An exposed phenylalanine on a helix is the most distinctive residue of this site, with isoleucines and lysines around it and a proline-containing loop alongside. The target is a Flavobacteriaceae response regulator, possibly just one domain of it, and the binder is an 82-residue helical miniprotein. All structures and binding effects here are computed, not measured.

Target sequence: MKLNIMLIDDNKIDLFISKKIIEKATIDTNVRTFVRGNTAINFLKIFEKKKEHQDKFIPDVILLDINMPEMNGFQFLNEFNKLKNIREKPIKIYMLSSSTNIHDVIKVKSEKHCVDFICKPLTTQDFNTILCEFYPYLNSYDYQINPITNYFKKAL

Starting binder: HDKRAERELRRELRRQARKHKSPALQYIFAEADKHISEVDAKKLMLLVKALIKRSPKFTRKQLMDLLRDFIKEFKEEEAAAQ

Predicted structure:
Amino acid sequence: MKLNIMLIDDNKIDLFISKKIIEKATIDTNVRTFVRGNTAINFLKIFEKKKEHQDKFIPDVILLDINMPEMNGFQFLNEFNKLKNIREKPIKIYMLSSSTNIHDVIKVKSEKHCVDFICKPLTTQDFNTILCEFYPYLNSYDYQINPITNYFKKAL
Amino acid sequence: HDKRAERELRRELRRQARKHKSPALQYIFAEADKHISEVDAKKLMLLVKALIKRSPKFTRKQLMDLLRDFIKEFKEEEAAAQ
């Protein structure tokens, strides 16, 4: 099964690097990239029209830049929270920021659908941590998250 | 391509090479210089700066792969735009 990744970042270089980190992971992925929050939210609205039986891409993960022109990451979350049908499947949202502003961290942690805050750049380790939330059996010695998964995969 | 932008990028690469002594970054600067005329120099400069910021968290192989993948994709993008 492919993991569907929506990657939203107005910085095209950051977008390129993050996409390459995701594509080089051992888990197969479908990555869709957006340079504007407005475009990304409009894409999600297609699924809000009760087309859940037809869709080929509902994101499992949204990687969302906070600081974007026109629609910032928090404004995107406000629009996302208005969507009803797409949210019937669990979608995990990770906020990306170039800084660790404490107010942004607190605000991210208070959002119902945000899982965590990631300081840019997205690293292989950051993405492997995300993968372990979808594939707990990847919590081997090399991934370091879930002791139960380590026990099943590697009995050292 | 834009010869002025290429000269500015070469100057910046030399400045960064004097500032950052890491062997991994020296490979990045040398590789970028080899391909300076093959892609948009302004975009290449932005990538090099991004790789410098990421260098403490990335291996030399990861940095070089990112650079080579960028050159391949943006060389193809420019060819398609003609």

Each round edits the baseline, meaning the best binder so far.

## Round 1: position 73

With p.Glu73Tyr applied, predicted binding is sharply reduced. Glu73, on binder helix 4, lies against target Phe16 and forms a salt bridge with target Lys20. The variant cannot be placed reliably on the target, so lost charge pairing is a plausible cause, but only an inference.

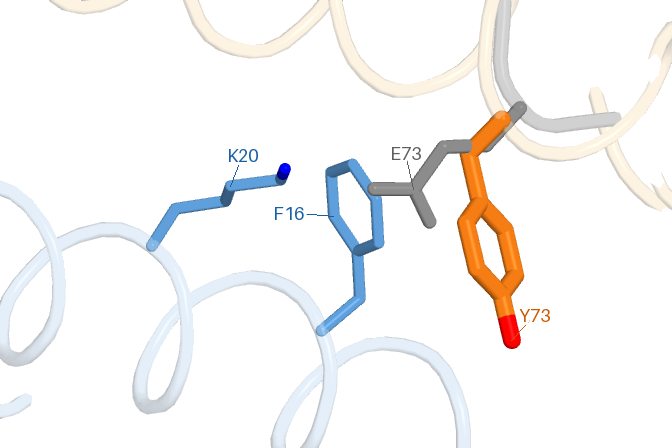
p.Glu73Tyr beside target Phe16 and Lys20, with the old side chain gray, the new one orange and target residues blue. Throughout, dashed lines are the polar contacts of just the one model drawn; the description keeps to bonds found in a majority of the models.

## Round 2: positions 66 and 69

When introduced together, p.Leu66Thr and p.Asp69Phe severely impair modelled binding. On helix 4, Leu66 covers target Ile17 and Lys20, and Asp69 also meets that lysine. No dependable complex emerges for the variant. It gives up both hydrophobic surface and a negative charge, and either could be responsible.

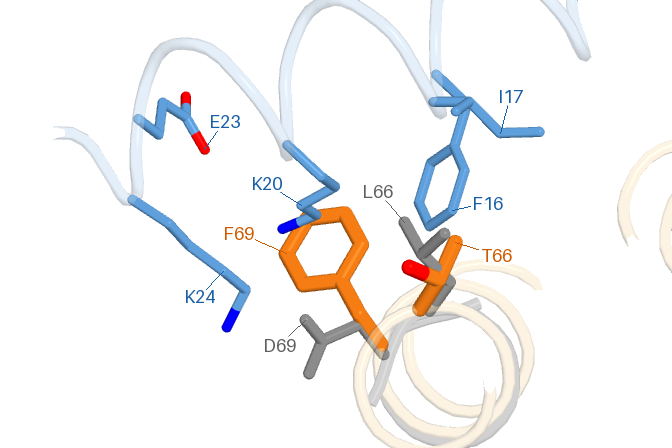
p.Leu66Thr and p.Asp69Phe laid onto the baseline pose, near target Phe16, Ile17, Lys20, Glu23 and Lys24.

## Round 3: position 60

For p.Arg60Gln, the computed verdict is strongly beneficial, and the edit joins the baseline. Neither side chain at this helix 4 position keeps contact with the target. Binder Leu47 gains packing against target Phe16, which hints at an indirect effect but hardly explains so large a gain.

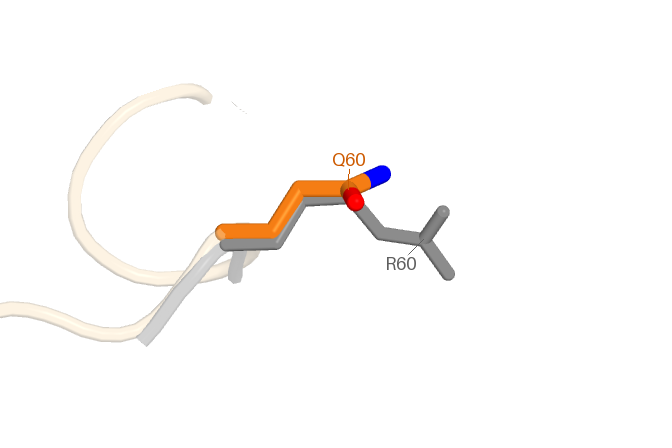
p.Arg60Gln, with no target residue close enough to draw.

## Round 4: positions 62 and 73

With p.Gln62His and p.Glu73Leu applied, binding is expected to be much weaker. In the baseline, these helix 4 residues supply a hydrogen bond to target Thr124 and a salt bridge to target Lys20, respectively. The variant has no trustworthy placement. Removing Glu73 again accompanies a large loss, though the histidine may contribute.

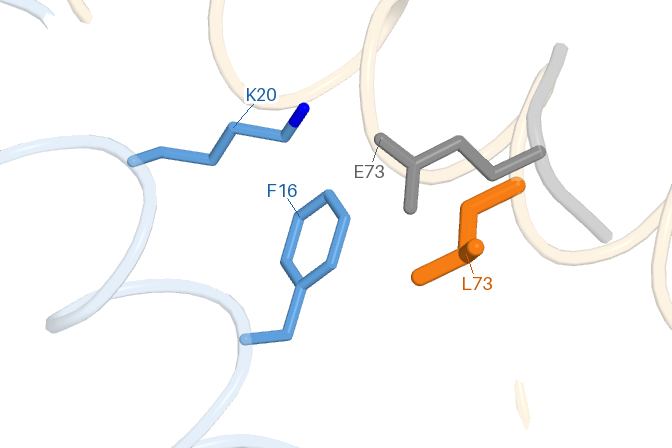
p.Glu73Leu laid onto the baseline pose, beside target Phe16 and Lys20.

## Round 5: positions 36 and 74

When introduced into this binder, p.Ile36Ala and p.Phe74Leu improve predicted binding, and both carry forward. Position 36, on helix 2, has no lasting target contact either way. On helix 4, Phe74 touches target Phe16, while Leu74 does not.

Elsewhere, binder Leu47 and Phe70 pick up target Ile13, binder Leu47 and Arg54 leave target Ile17, and binder Asp69 loses a salt bridge to target Lys24. The interface seems to settle differently, but neither edit can be credited alone.

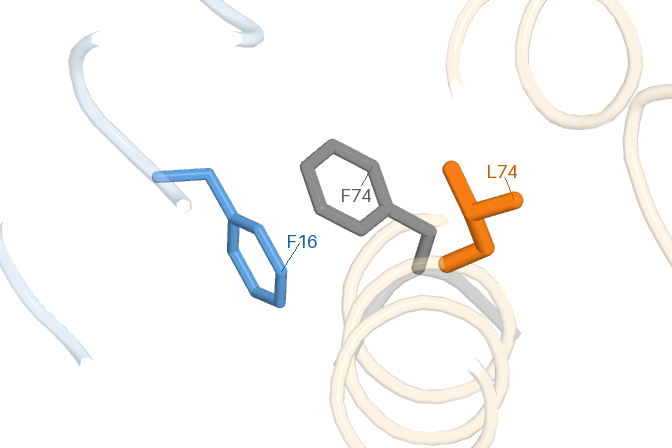
p.Phe74Leu beside target Phe16.

## Round 6: position 69

For p.Asp69Asn, the predicted verdict is strongly detrimental. Asp69 rests against target Lys20, whereas Asn69 meets target Phe16 instead. Since the two side chains are nearly the same size, the likely issue is losing a negative charge near target Lys20 and Lys24.

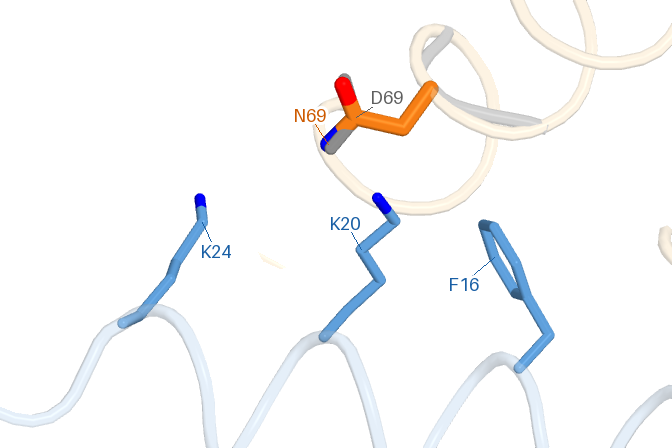
p.Asp69Asn with target Phe16, Lys20 and Lys24.

## Round 7: position 70

With p.Phe70Met applied, modelled binding falls steeply. Phe70, on helix 4, contacts target Ile13 and Phe16, while methionine contacts Phe16 and Ile17. Binder Ala50 gains target Ile13, and binder Lys57 hydrogen-bonds to the backbone of target Cys119.

In exchange, binder Leu46 and Leu47 lose target Ile13 and Phe16, respectively, and binder Glu73 loses its salt bridge. A rigid ring probably holds this region in register better than a flexible chain.

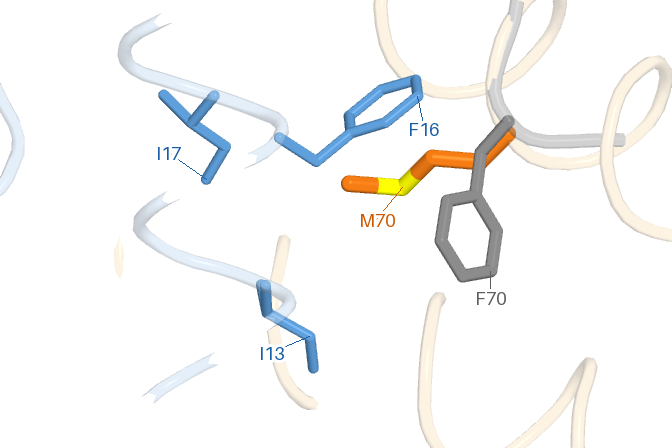
p.Phe70Met with target Ile13, Phe16 and Ile17.

## Round 8: position 69

When introduced into the baseline, p.Asp69Trp greatly impairs predicted binding. The aspartate beside target Lys20 becomes a large neutral ring, and the binder's position becomes uncertain. Bulk may matter, but the much smaller asparagine also fares badly, so lost charge is the simpler reading.

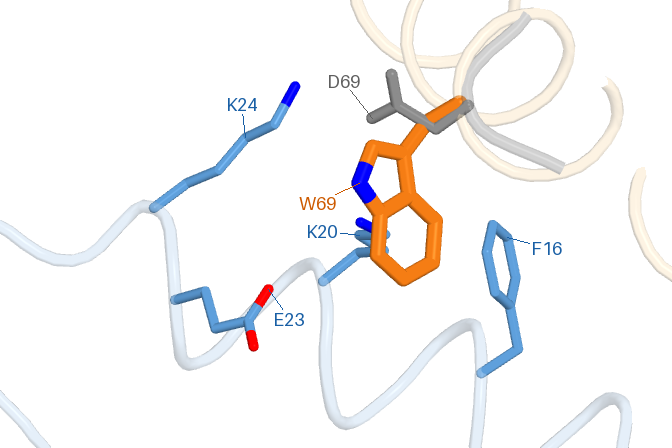
p.Asp69Trp laid onto the baseline pose, near target Phe16, Lys20, Glu23 and Lys24.

## Round 9: position 58

For p.Phe58Tyr, the computed effect is inconsequential, so the baseline stands. Either ring at this loop position sits against target Ile17, Ile21 and Pro121. Tyrosine adds contact with target Thr123 and a hydrogen bond to the backbone of target Leu122, while binder Asp65 loses its salt bridge to target Lys24. A new hydrogen bond need not pay off, since both partners must give up water to form it.

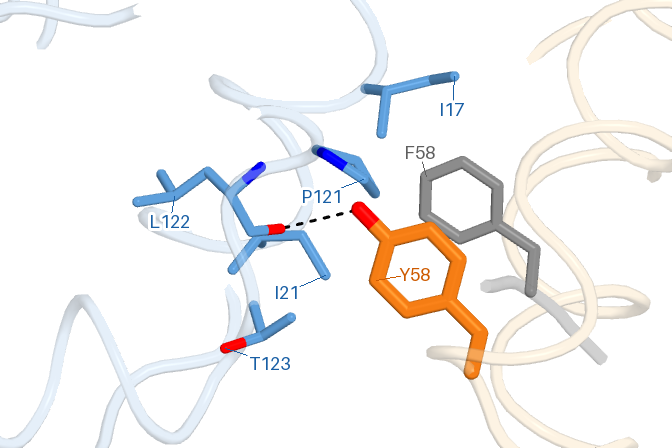
p.Phe58Tyr among target Ile17, Ile21, Pro121, Leu122 and Thr123.

## Round 10: position 54

With p.Arg54Tyr applied, predicted binding is enhanced, and the edit enters the baseline. Arg54, on helix 3, forms a salt bridge with target Asp14 and touches target Pro121. Tyrosine hydrogen-bonds to that aspartate and packs against target Asp14, Ile17, Lys120 and Pro121, although binder Lys57 loses target Thr123.

The gain plausibly comes from the ring filling space between the target's helix and loop while the hydroxyl preserves a polar link.

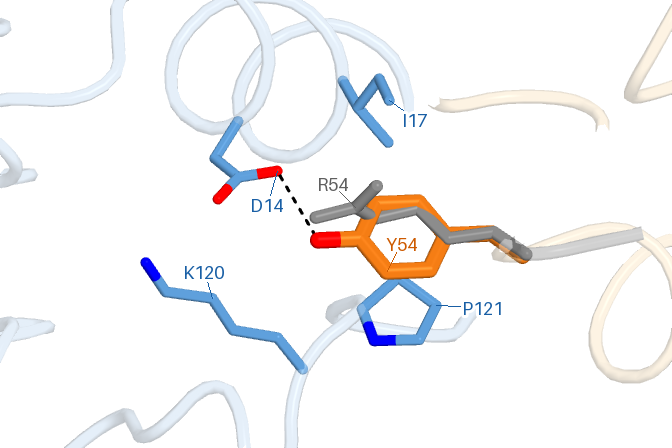
p.Arg54Tyr among target Asp14, Ile17, Lys120 and Pro121.

## Round 11: position 48

When introduced into this binder, p.Val48Ile has no clear effect on modelled binding and is not kept. Neither residue at this helix 3 position engages the target. Binder Leu66 and Asp69 lose contact with target Phe16, apparently at little cost.

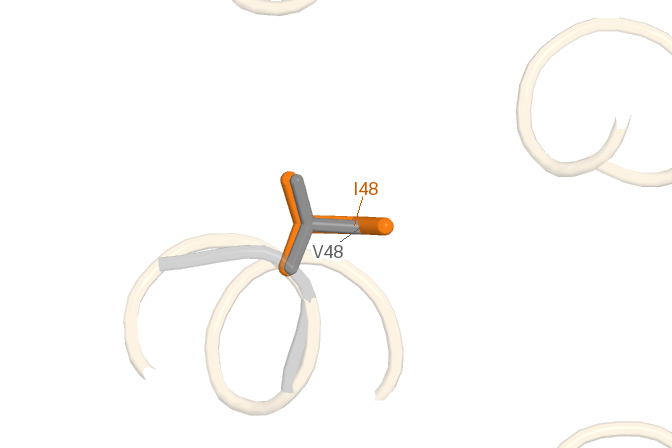
p.Val48Ile, with no target residue near enough to show.

## Round 12: position 46

For p.Leu46Glu, the predicted verdict is neutral, and leucine stays. Both side chains reach target Ile13 from helix 3. Glutamate may supply that contact through its methylene groups while leaving its charge in water.

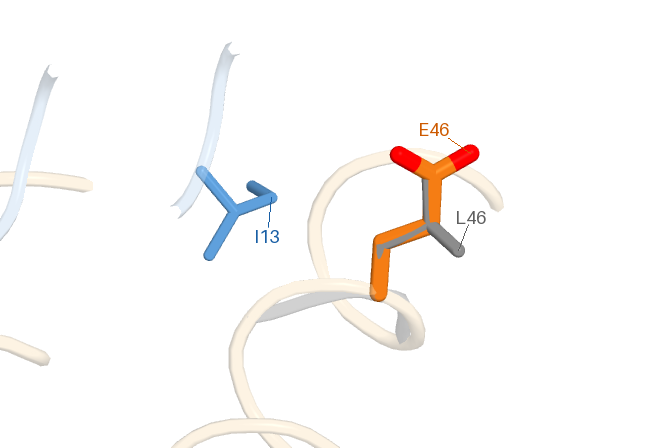
p.Leu46Glu beside target Ile13.

## Round 13: position 58

With p.Phe58Val applied, binding is expected to be reduced. Phenylalanine spans target Ile17, Ile21 and Pro121, but valine only grazes the proline. Binder Asp69 also loses target Phe16. Valine seems too short to bridge this hydrophobic patch.

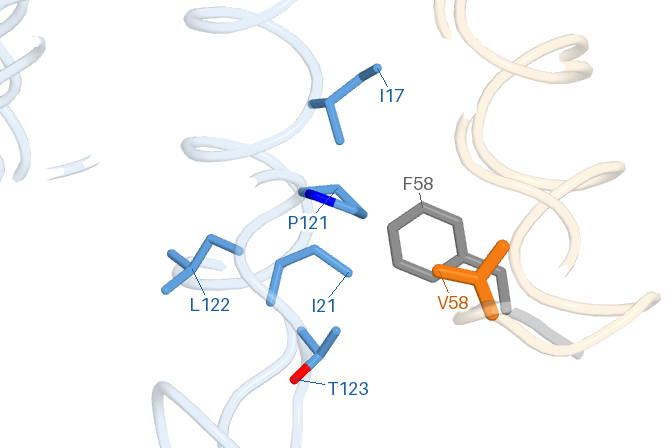
p.Phe58Val with target Ile17, Ile21, Pro121, Leu122 and Thr123.

## Round 14: position 66

When introduced into the baseline, p.Leu66Phe leaves predicted binding about the same and is not carried forward. The ring retains leucine's contacts with target Phe16, Ile17 and Lys20 and adds Ile21. Binder Phe58 gains target Thr123, while binder Tyr54 loses target Lys120. There appears to be room for extra bulk, but no reward for it.

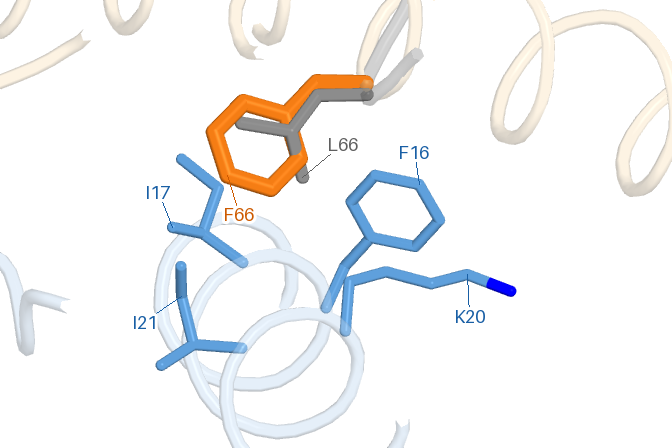
p.Leu66Phe among target Phe16, Ile17, Lys20 and Ile21.

## Round 15: position 20

For p.His20Asn, the computed effect is negligible, and the baseline is unchanged. This binder loop position makes no persistent target contact with either side chain, which fits the result.

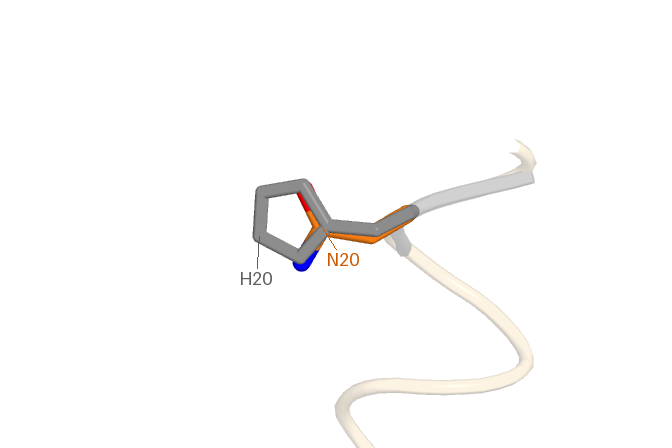
p.His20Asn, with no target residue within drawing range.

## Round 16: positions 65 and 70

With p.Asp65Glu and p.Phe70Tyr applied, predicted binding is maintained, and neither is adopted. Both helix 4 edits preserve the existing chemistry: Glu65 still pairs with target Lys24, and Tyr70 still covers target Ile13 and Phe16. Set beside the methionine result, this supports a preference for an aromatic ring at binder position 70.

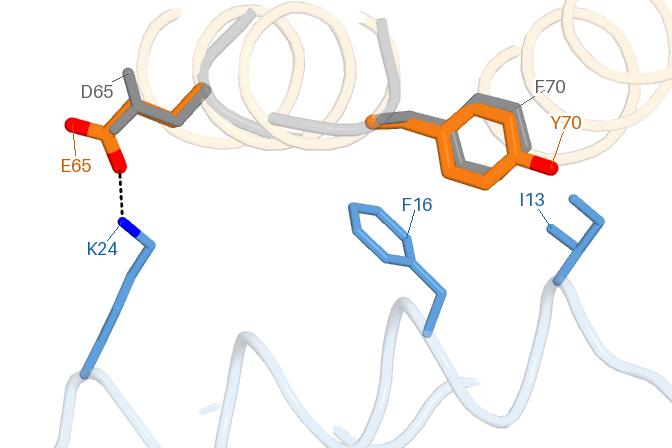
p.Phe70Tyr and p.Asp65Glu with target Ile13, Phe16 and Lys24.

## Round 17: positions 47 and 58

When introduced together, p.Leu47Tyr and p.Phe58Leu badly impair modelled binding. On helix 3, Tyr47 keeps target Ile13 but loses Phe16. In the loop, Leu58 keeps target Pro121 but loses Ile17 and Ile21.

The damage spreads, as binder Leu46 and Phe70 come off target Ile13 and binder Leu66 comes off target Phe16. The shorter reach at position 58 echoes valine, but the two edits' shares cannot be separated.

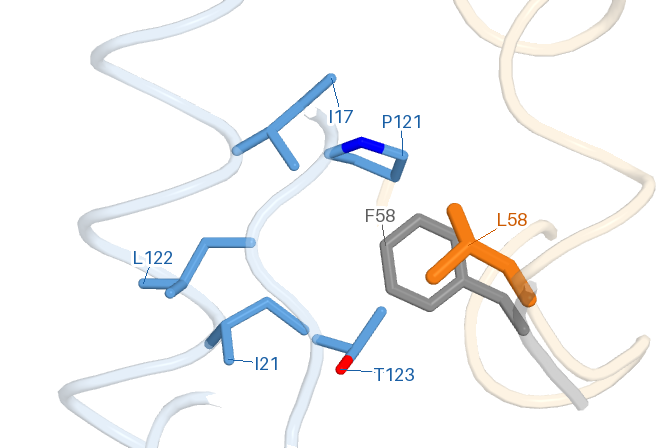
p.Phe58Leu with target Ile17, Ile21, Pro121, Leu122 and Thr123.

## Round 18: positions 65 and 66

For p.Asp65Thr with p.Leu66Ile, the predicted verdict is little change, so the baseline stays. Thr65 merely brushes target Lys24, where aspartate forms a salt bridge. Ile66 retains target Phe16 and Ile17 but loses Lys20.

Binder Leu47 shifts from target Phe16 to Ile17, and binder Asp69 leaves target Phe16 and forms a salt bridge with Lys20. That new pairing may compensate for the lost one.

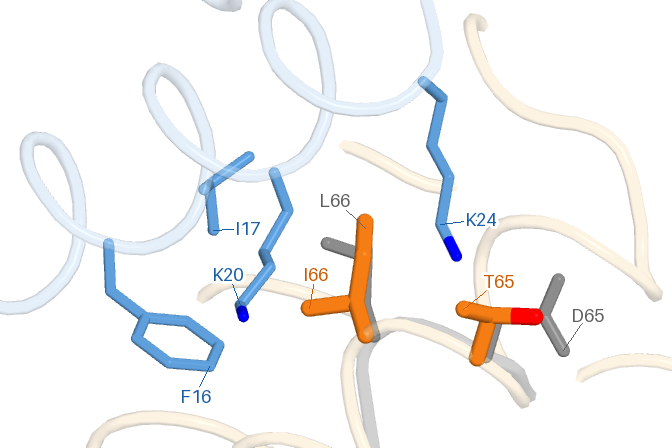
p.Leu66Ile and p.Asp65Thr with target Phe16, Ile17, Lys20 and Lys24.

## Round 19: position 70

With p.Phe70Val applied, predicted binding is greatly reduced. The baseline ring lies across target Ile13 and Phe16, and the valine variant yields no credible bound arrangement. A short branched side chain probably cannot cover the same surface.

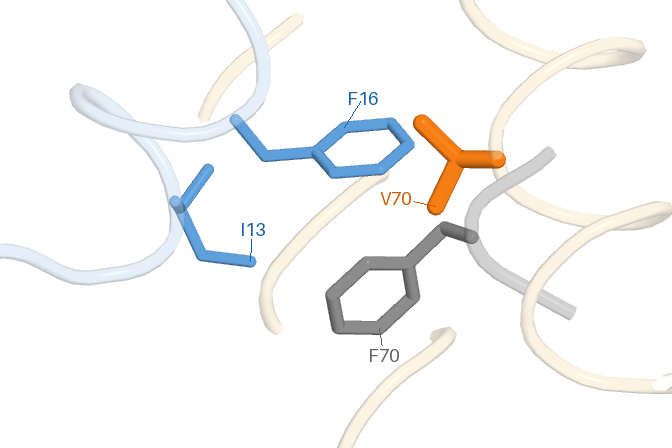
p.Phe70Val beside target Ile13 and Phe16.

## The overall picture

The best design of the series carries p.Ile36Ala, p.Arg54Tyr, p.Arg60Gln and p.Phe74Leu. It is predicted to bind far better than the start, with a confidently modelled interface.

Final binder: HDKRAERELRRELRRQARKHKSPALQYIFAEADKHASEVDAKKLMLLVKALIKYSPKFTQKQLMDLLRDFIKELKEEEAAAQ

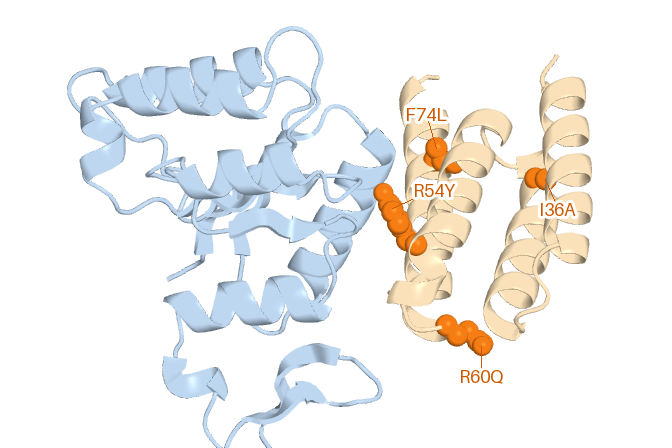
The final complex, with the target pale blue, the binder pale orange and side chains that differ from the start as orange spheres.

The predictions favor aromatic side chains along the target's hydrophobic strip. At binder position 54, that means tyrosine, reaching target Asp14, Ile17 and Pro121. At 58, phenylalanine or tyrosine spans target Ile17, Ile21 and Pro121. At 70, phenylalanine covers target Ile13 and Phe16, and tyrosine holds up in a paired edit. Binder Leu47 and a hydrophobic residue at 66 complete the surface, while position 46 tolerates glutamate.

They also favor keeping binder Asp69 and Glu73 beside target Lys20, whereas the acid at 65, facing target Lys24, looks more negotiable. Away from the contact surface, they favor binder Gln60 and the Ala36 and Leu74 pair, for reasons the contacts leave unclear.

On this computed evidence, avoid replacing the rings at 58 or 70 with aliphatic side chains, removing the negative charge at 69 or 73, and assuming that an added contact will by itself improve a design.